Side-chain replacements in a minibinder against a COQ10 START domain protein

The target was a bacterial coenzyme Q-binding protein COQ10 START domain-containing protein.

Target sequence: MVQRLDNCISLRRQDGGILAEMTVQAGLERTWRVLTSFEEMEAHLSGLKRSRILKRNGNHQLVEQTATVGTSLLPLTFKLVMEVVEERPFLYFNQRLGSFTSFSGHWWVDPESGGNGTRIHYYLEASLARGWKGRPFEYHLRGMILQNLQELALWIDNGGI

Starting binder sequence: NALLKVIKIFKPHEKVLKKAISKIIKEDPDNDDKIKKAVDEIADKLIKKLGAKDKKAQKFIKDLVYGIFFQEFADFQYDRQKENQ

Predicted structure:
Amino acid sequence: MVQRLDNCISLRRQDGGILAEMTVQAGLERTWRVLTSFEEMEAHLSGLKRSRILKRNGNHQLVEQTATVGTSLLPLTFKLVMEVVEERPFLYFNQRLGSFTSFSGHWWVDPESGGNGTRIHYYLEASLARGWKGRPFEYHLRGMILQNLQELALWIDNGGI
Amino acid sequence: NALLKVIKIFKPHEKVLKKAISKIIKEDPDNDDKIKKAVDEIADKLIKKLGAKDKKAQKFIKDLVYGIFFQEFADFQYDRQKENQ
């Protein structure tokens, strides 16, 4: 049984943000471990040049990331420090400081209907410059999300953590 | 392909564009309308200077100029916020 990647990953605009969904072939526990392994992400997500936990206090974390998106001809690099709150099955994040005017959202996971896999949901609201609404920035943001999800799915389905 | 050709003629202008756009941002960083207007004028002037007649090429040049803006503003924003730490 083979599904095309487009059938596994979907992105749509929802209100002020982007909602993405995909299915992976791992149980909830391992999927959650991968999603919360921020420092390991650096080795598996090619657009994530840096991902470090600066501070951890219970279910709260401060995570520093450097992300690159776009083609090799004209790449964009964004830097941010996020506050992350783990409330399984939800993983909330919010930029504390960084390249964006705002960057916030959450992940959540649930069992795949009719299977042994996990469904991953990702919601992101991000703005780089106020008043600069339009497809040029959103295009880069959607590209970044798609690439990260494709590589995350590959990492998980190849037996990651 | 034709887009790689546009990138080649765009590349020599990149450094000058970065400087001009960075200056526009720093002059009035919270005036989004002023910044956007100035960046659009730069893109229009570059399209004219490069002689791009085709609508697809004009759009691509504009997207390249916008990419420079997004990077310069992202850097400015990070630096400004880090100094306020």

All structures and binding outcomes described here are predictions, with no experimental measurements behind them.

Trial 1. The predicted verdict on Asp32Tyr, Ile35Gly and Leu64Met was reduced binding. In the binder's second helix, Asp32 had formed a salt bridge with target Arg130; tyrosine lay against target Ala129, Arg130 and Trp132 but offered no charge. Gly35 gave up a marginal contact with Trp132, and binder Val39 also lost that ring. Met64, in the third helix, reached target Leu73 as well as Leu74. The missing charge or a helix-loosening glycine may have been responsible, and the starting sequence remained the working design.

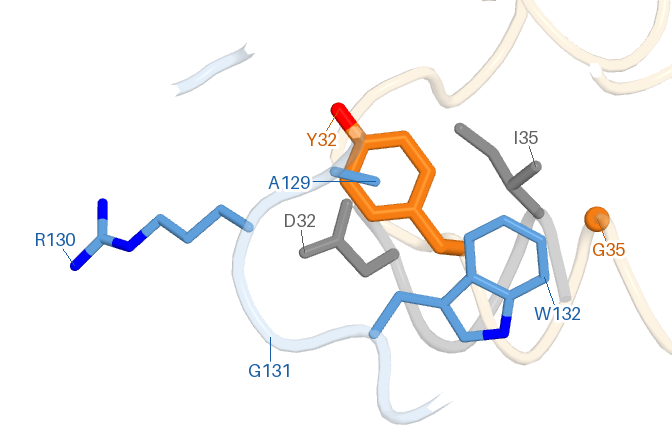
Asp32Tyr and Ile35Gly beside target Arg130 and Trp132, with old side chains gray, new ones orange and target residues blue. Throughout, dashed lines are the polar contacts of just the one model drawn; the text follows the consensus of the predictions, so the two can differ.

Trial 2. With Leu64Lys, Phe70Leu and Gln85Asn, the binder was predicted to bind less readily. Phe70, in the third helix, had touched target Leu76, Leu128, Trp132, Pro136, Phe137 and His140, whereas leucine reached only Leu76 and Leu128. Lys64 hydrogen-bonded to the backbone of target Leu73, which lost its contact with binder Ile7, and the terminal Asn85 stayed against target Leu97. No single replacement could be blamed, and none was kept.

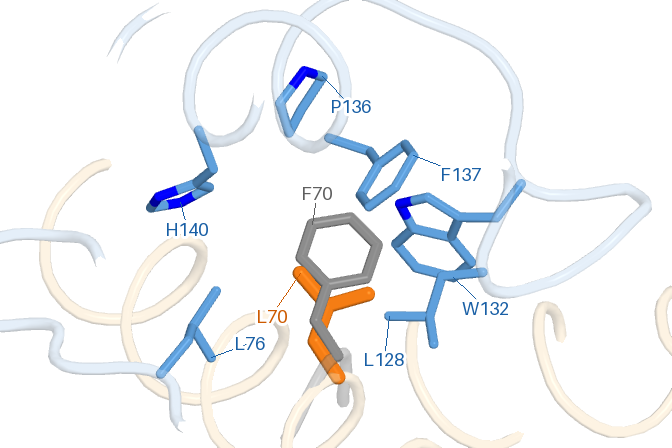
Phe70Leu among target Leu76, Leu128, Trp132 and His140.

Trial 3. Gln71Phe, Phe73Arg and Gln81Glu probably impaired binding severely, as modelled. In the working design, Gln71 and Gln81 hydrogen-bonded to the backbone of target Thr77 and Gly98, respectively, and Phe73 rested on target Leu128 and Ala129. The variant could not be placed reliably on the target and was discarded. Removing a hydrogen-bonding amide and bringing charge to a nonpolar patch were plausible costs, but there were no new contacts to inspect.

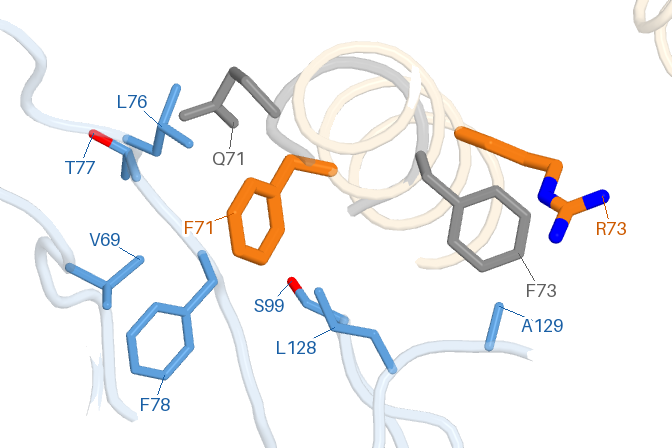
Gln71Phe and Phe73Arg near target Thr77, Leu128 and Ala129.

Trial 4. The computed verdict on Phe69Tyr, Phe70Val and Gln81Ser was essentially unchanged binding. Tyr69 held target Trp132 but let go of Ala129. Val70 kept target Leu76 and Leu128 and added Phe78, losing the ring's other partners, while Ser81 preserved the hydrogen bond to the backbone of target Gly98. The broad reach of Phe70 thus appeared dispensable in this setting. The working design stood.

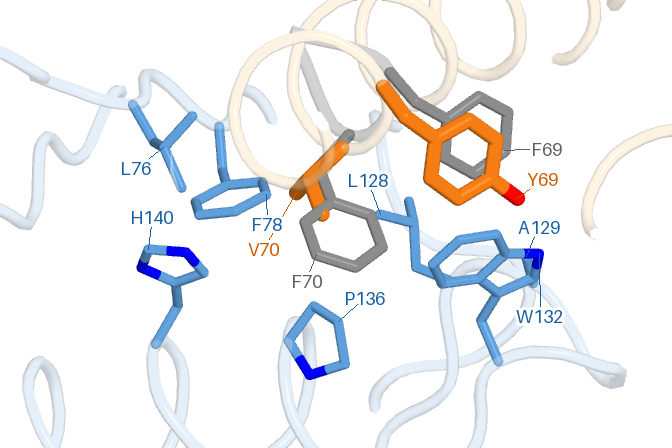
Phe70Val and Phe69Tyr with target Leu76, Phe78, Ala129 and Trp132.

Trial 5. Carrying Ile35Arg, Tyr66Leu and Phe70Leu, the binder was expected to bind less readily. Arg35 only grazed target Trp132, as isoleucine had, and Leu66 kept tyrosine's partners, target Trp132 and Pro136. Leu70 again reached only target Leu76 and Leu128, and binder Phe69 lost target Ala129. Since valine had been tolerated at position 70, lost bulk there was an insufficient explanation. The replacements were dropped.

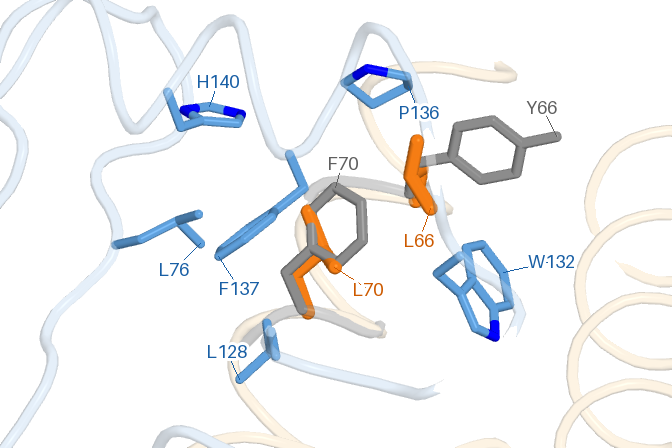
Phe70Leu and Tyr66Leu against target Leu76, Leu128, Trp132 and Pro136.

Trial 6. Leu4Val, Lys11Gly, Lys36Met and Phe70Ala probably made little difference to modelled binding. Positions 4 and 11, in the binder's first helix, had little or no contact to lose, and Met36 lay on target Trp132 as lysine had. Ala70 retained only target Leu76. Meanwhile binder Gln77 gained hydrogen bonds to the backbone of target Ser99 and Leu128, which may have compensated. The working design was left as it was.

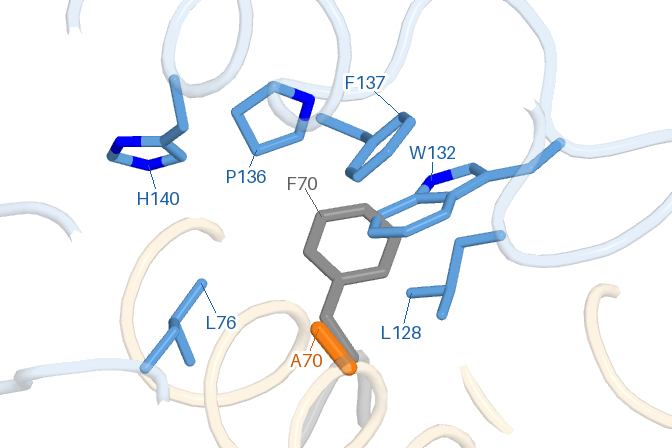
Phe70Ala with target Leu76, Leu128, Phe137 and His140.

Trial 7. The predicted verdict on Glu14Asp, Phe69Asn and Gln77Ser was greatly reduced binding. Asp14 lost only a glancing contact with target Leu74, but Asn69 abandoned the packing against target Ala129 and Trp132. Gln77 had leaned on target Ser99 and hydrogen-bonded to Thr101, whereas the shorter serine scarcely reached Gly98 and Ser99. Losing nonpolar and polar anchors together likely explained the decline, and the variant was set aside.

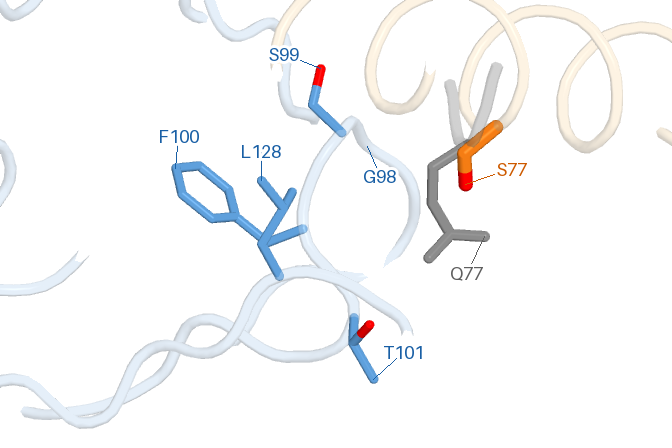
Gln77Ser opposite target Gly98, Ser99 and Thr101.

Trial 8. Given Asp32Glu, Tyr66Trp, Phe69Tyr and Gln77Asn, the binder was predicted to bind less readily. Glu32 left target Arg130 for Trp132, Trp66 lost target Pro136, and Tyr69 lost target Trp132 and merely brushed Ala129. Asn77, however, kept the hydrogen bond to target Thr101, added others to the backbone of Ser99 and Leu128, and touched Phe100. Losses along the target loop bearing Trp132 may have outweighed those gains. Nothing was carried forward.

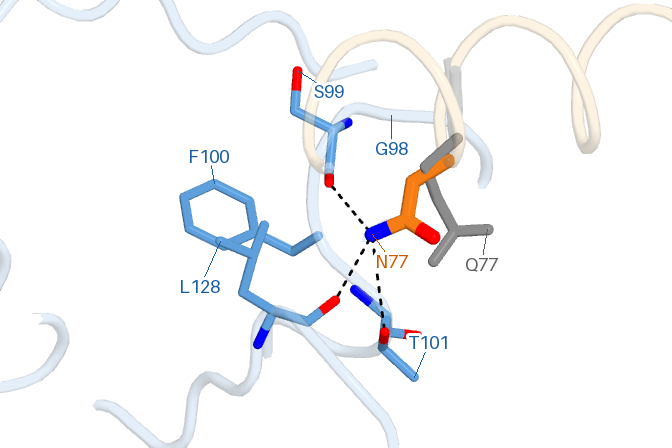
Gln77Asn with target Ser99, Phe100, Thr101 and Leu128.

Trial 9. Ile7Tyr, Gln77Asn and Gln81Ser probably improved binding, according to the computation. Tyr7 took over isoleucine's contact with target Leu73. Asn77 retained the bond to target Thr101 while gaining one to the Ser99 backbone and a contact with Phe100. Ser81 still bonded to target Gly98, and the backbone of binder Tyr78 now did so too. Shorter polar side chains may have let the third helix settle closer to this target strand, although no replacement was tested alone. All three entered the working design.

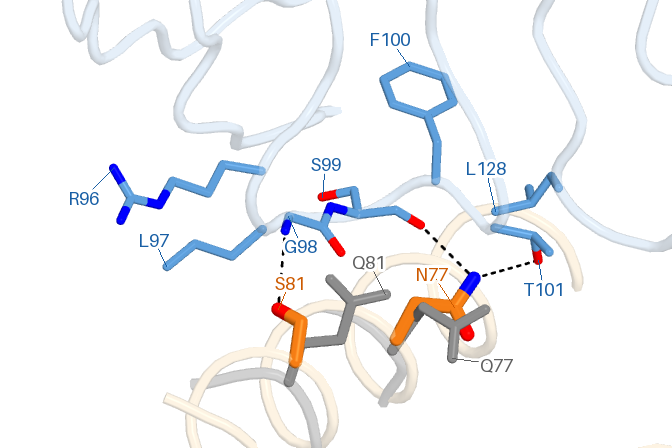
Gln77Asn and Gln81Ser along target Leu97, Gly98, Ser99 and Thr101.

Trial 10. The computed verdict on Lys36Glu, Gly67Leu and Phe69Tyr was binding about equal to that of the new working design. Where Gly67 had hardly met the target, leucine nestled against its Leu74, Leu76 and His140. Glu36 traded packing on target Trp132 for a hydrogen bond to its backbone, while Tyr69 lost that ring and only skimmed Ala129. Gains and losses may have cancelled, and the set was not adopted.

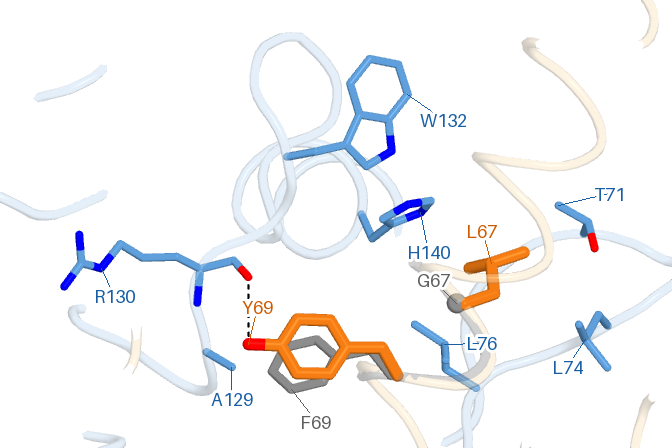
Gly67Leu and Phe69Tyr near target Leu74, Leu76, Trp132 and His140.

Trial 11. With Tyr7Arg, Phe70Met, Phe73Tyr and Tyr78Phe, the binder was expected to bind much as before. Arg7 hydrogen-bonded to the backbone of target Leu73 in place of packing against it. Flexible, nonpolar Met70 retained all of phenylalanine's partners except target Trp132. The aromatic exchanges at binder positions 73 and 78 preserved their contacts, suggesting that a hydroxyl mattered little at either site. The working design did not change.

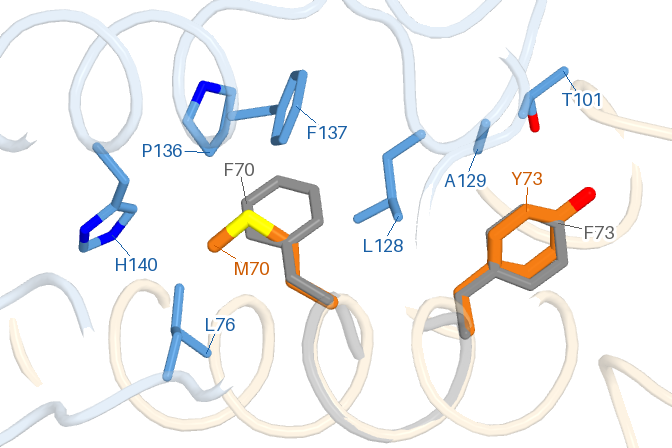
Phe70Met and Phe73Tyr with target Leu76, Leu128, Ala129 and Phe137.

Trial 12. Phe70Leu, Ala74Tyr, Asn77His and Lys82Ala probably impaired modelled binding by a wide margin. Ala74 had sat against target Phe78 and Ser99, and tyrosine extended to Leu76 and Leu128 as well. His77, however, lost asparagine's hydrogen bonds, and Leu70 held only target Leu76 and Pro136. Binder position 82 stayed at the fringe of target Leu97. The bulky Tyr74 may have propped the helix away from its polar partners, or histidine may have fitted them poorly. The variant was discarded.

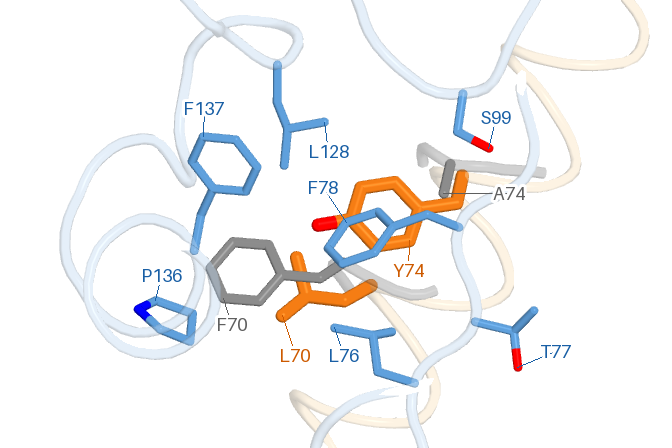
Phe70Leu and Ala74Tyr facing target Leu76, Phe78, Ser99 and Leu128.

Trial 13. The predicted verdict on Phe69Leu, Phe70Ala and Gln85Ser was roughly unchanged binding. Leu69 kept target Trp132 but lost Ala129, Ala70 touched only target Leu76, and Ser85 made only faint contact with target Leu97. As in trial 6, alanine at position 70 came with a new hydrogen bond from binder position 77 to the backbone of target Leu128, possibly offsetting the lost packing. The working design was retained.

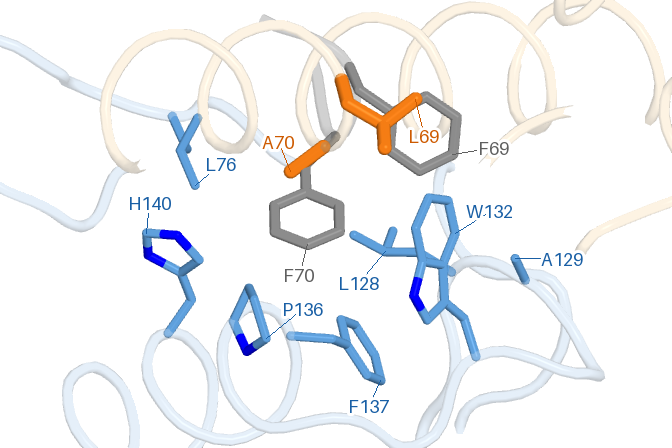
Phe70Ala and Phe69Leu beside target Leu76, Ala129 and Trp132.

Trial 14. Bearing Glu14Lys, Asp32Ile, Gly67Leu and Phe73Leu, the binder was predicted to bind more readily. Lys14 reached target Leu74, which glutamate had not held. Ile32 exchanged aspartate's hydrogen bonds with target Arg130 and Trp132 for packing across Ala129, Gly131 and Trp132. Leu67 again met target Leu74, Leu76 and His140. Binder Leu73 kept target Leu128 and shifted from Ala129 to Trp132, while binder Asn77 gained a bond to the Leu128 backbone. Better nonpolar coverage of the target's loops was a likely reason, though the credit could not be divided. All four joined the working design.

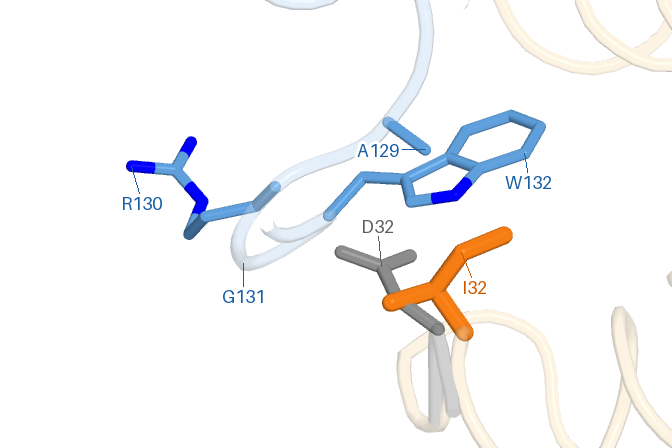
Asp32Ile against target Ala129, Arg130, Gly131 and Trp132.

Trial 15. Phe70Leu, Ala74Pro and Ser81Asp probably caused a large loss of predicted binding. No dependable bound arrangement emerged, so only the former contacts offered clues. Proline, which lacks a backbone NH, could have distorted the third helix where Ala74 met target Phe78 and Ser99. Aspartate introduced charge where Ser81 had bonded to target Gly98, and leucine removed the ring of Phe70. None was kept.

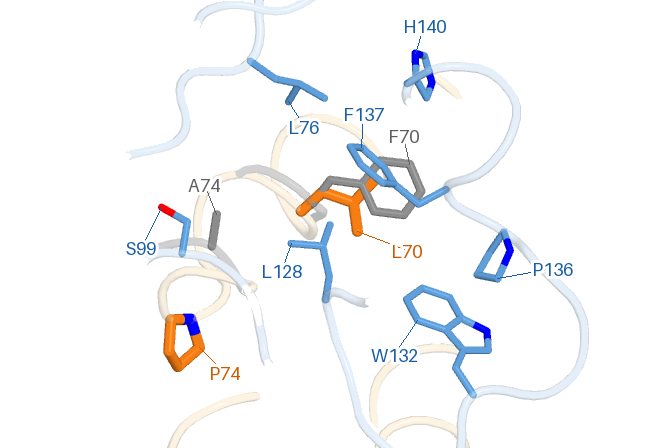
Phe70Leu and Ala74Pro, laid onto the earlier design's pose, near target Leu76, Ser99 and Leu128.

Trial 16. The computed verdict on Leu4Lys, Tyr7Val, Leu67Gly and Asn77Gln was reduced binding. Binder position 4 remained off the interface, and Val7 still touched target Leu73. Gly67 surrendered most of the packing against target Leu74, Leu76 and His140. Gln77 kept the backbone hydrogen bonds and added one to target Thr101, but lost Phe100. With those bonds intact, thinner packing seemed the likelier cause. The working design stood.

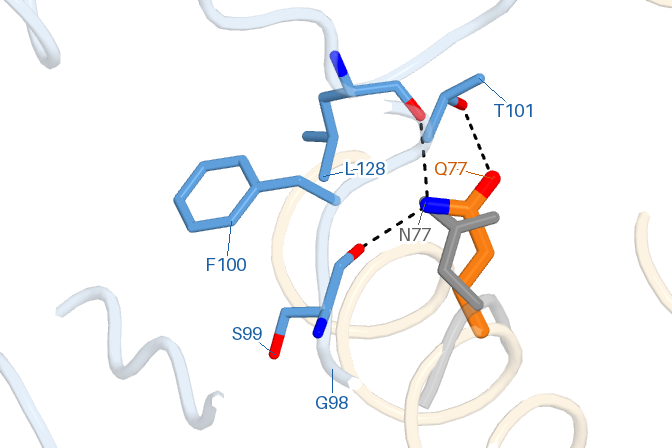
Asn77Gln with target Ser99, Phe100, Thr101 and Leu128.

Trial 17. With Phe10Tyr, Asn77Leu and Ser81Trp, the binder was expected to bind far less readily. Its position on the target was too uncertain for contacts to be assigned. Phe10 had only grazed target Leu74, so the other replacements were stronger suspects: leucine could not reproduce asparagine's bonds to target Ser99 and Leu128, and tryptophan may have crowded target Leu97 and Gly98. The variant was dropped.

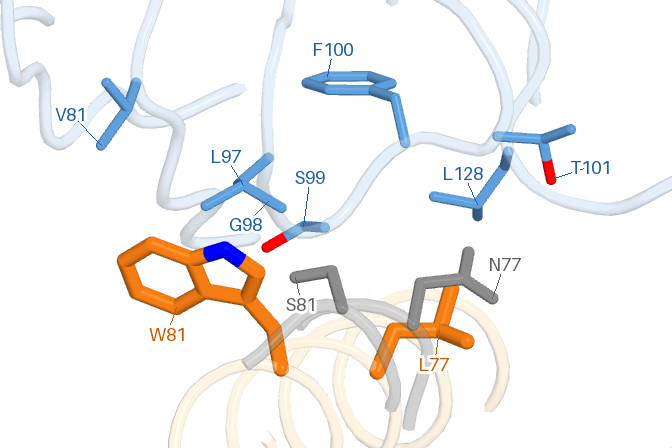
Asn77Leu and Ser81Trp beside target Leu97, Gly98, Ser99 and Leu128.

The best design overall came from trial 14. It combined Ile7Tyr, Gln77Asn and Gln81Ser with Glu14Lys, Asp32Ile, Gly67Leu and Phe73Leu, had a confidently modelled interface, and was predicted to bind far better than the starting binder.

Final binder sequence: NALLKVYKIFKPHKKVLKKAISKIIKEDPDNIDKIKKAVDEIADKLIKKLGAKDKKAQKFIKDLVYLIFFQELADFNYDRSKENQ

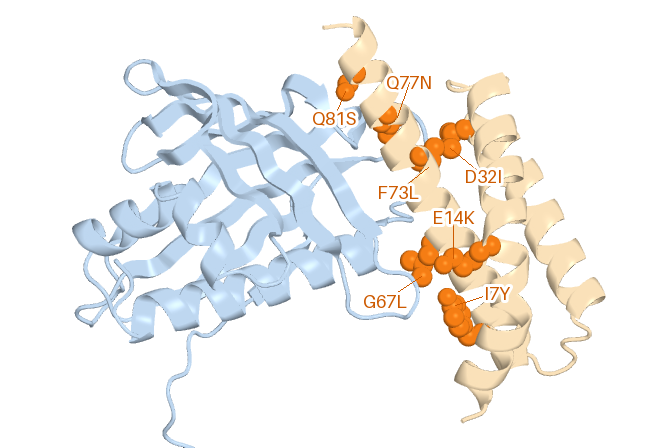
The whole final complex, with the target pale blue, the binder pale orange and side chains that differ from the start as orange spheres.

The predictions favored a binder whose third helix offered polar groups to the target backbone and nonpolar groups to the neighboring loops. Because replacements always came in groups, each preference remained an inference. Binder position 77 did best with an amide, particularly asparagine, facing target Ser99 and Leu128. Position 81 suited a neutral polar residue, serine or glutamine, beside target Gly98. Gln71 supplied a further backbone hydrogen bond, with a small alanine at 74 and an aromatic ring at 78 completing that face.

For packing, the favored combination put binder Leu67 against target Leu74, Leu76 and His140, and gathered binder Ile32, Lys36, Tyr66, Phe69 and Leu73 around target Trp132. Binder Tyr7, Lys14 and Leu64 covered the target's Leu73 and Leu74. Binder Phe70 was less critical than its contacts implied: methionine, valine and alanine were tolerated, although every set containing leucine there fared worse, a pattern the contacts did not explain. The changes to avoid were those that accompanied the largest predicted losses: serine, histidine or leucine at 77, tyrosine or proline at 74, an acid or tryptophan at 81, phenylalanine at 71, and strongly polar residues at 69 or 73.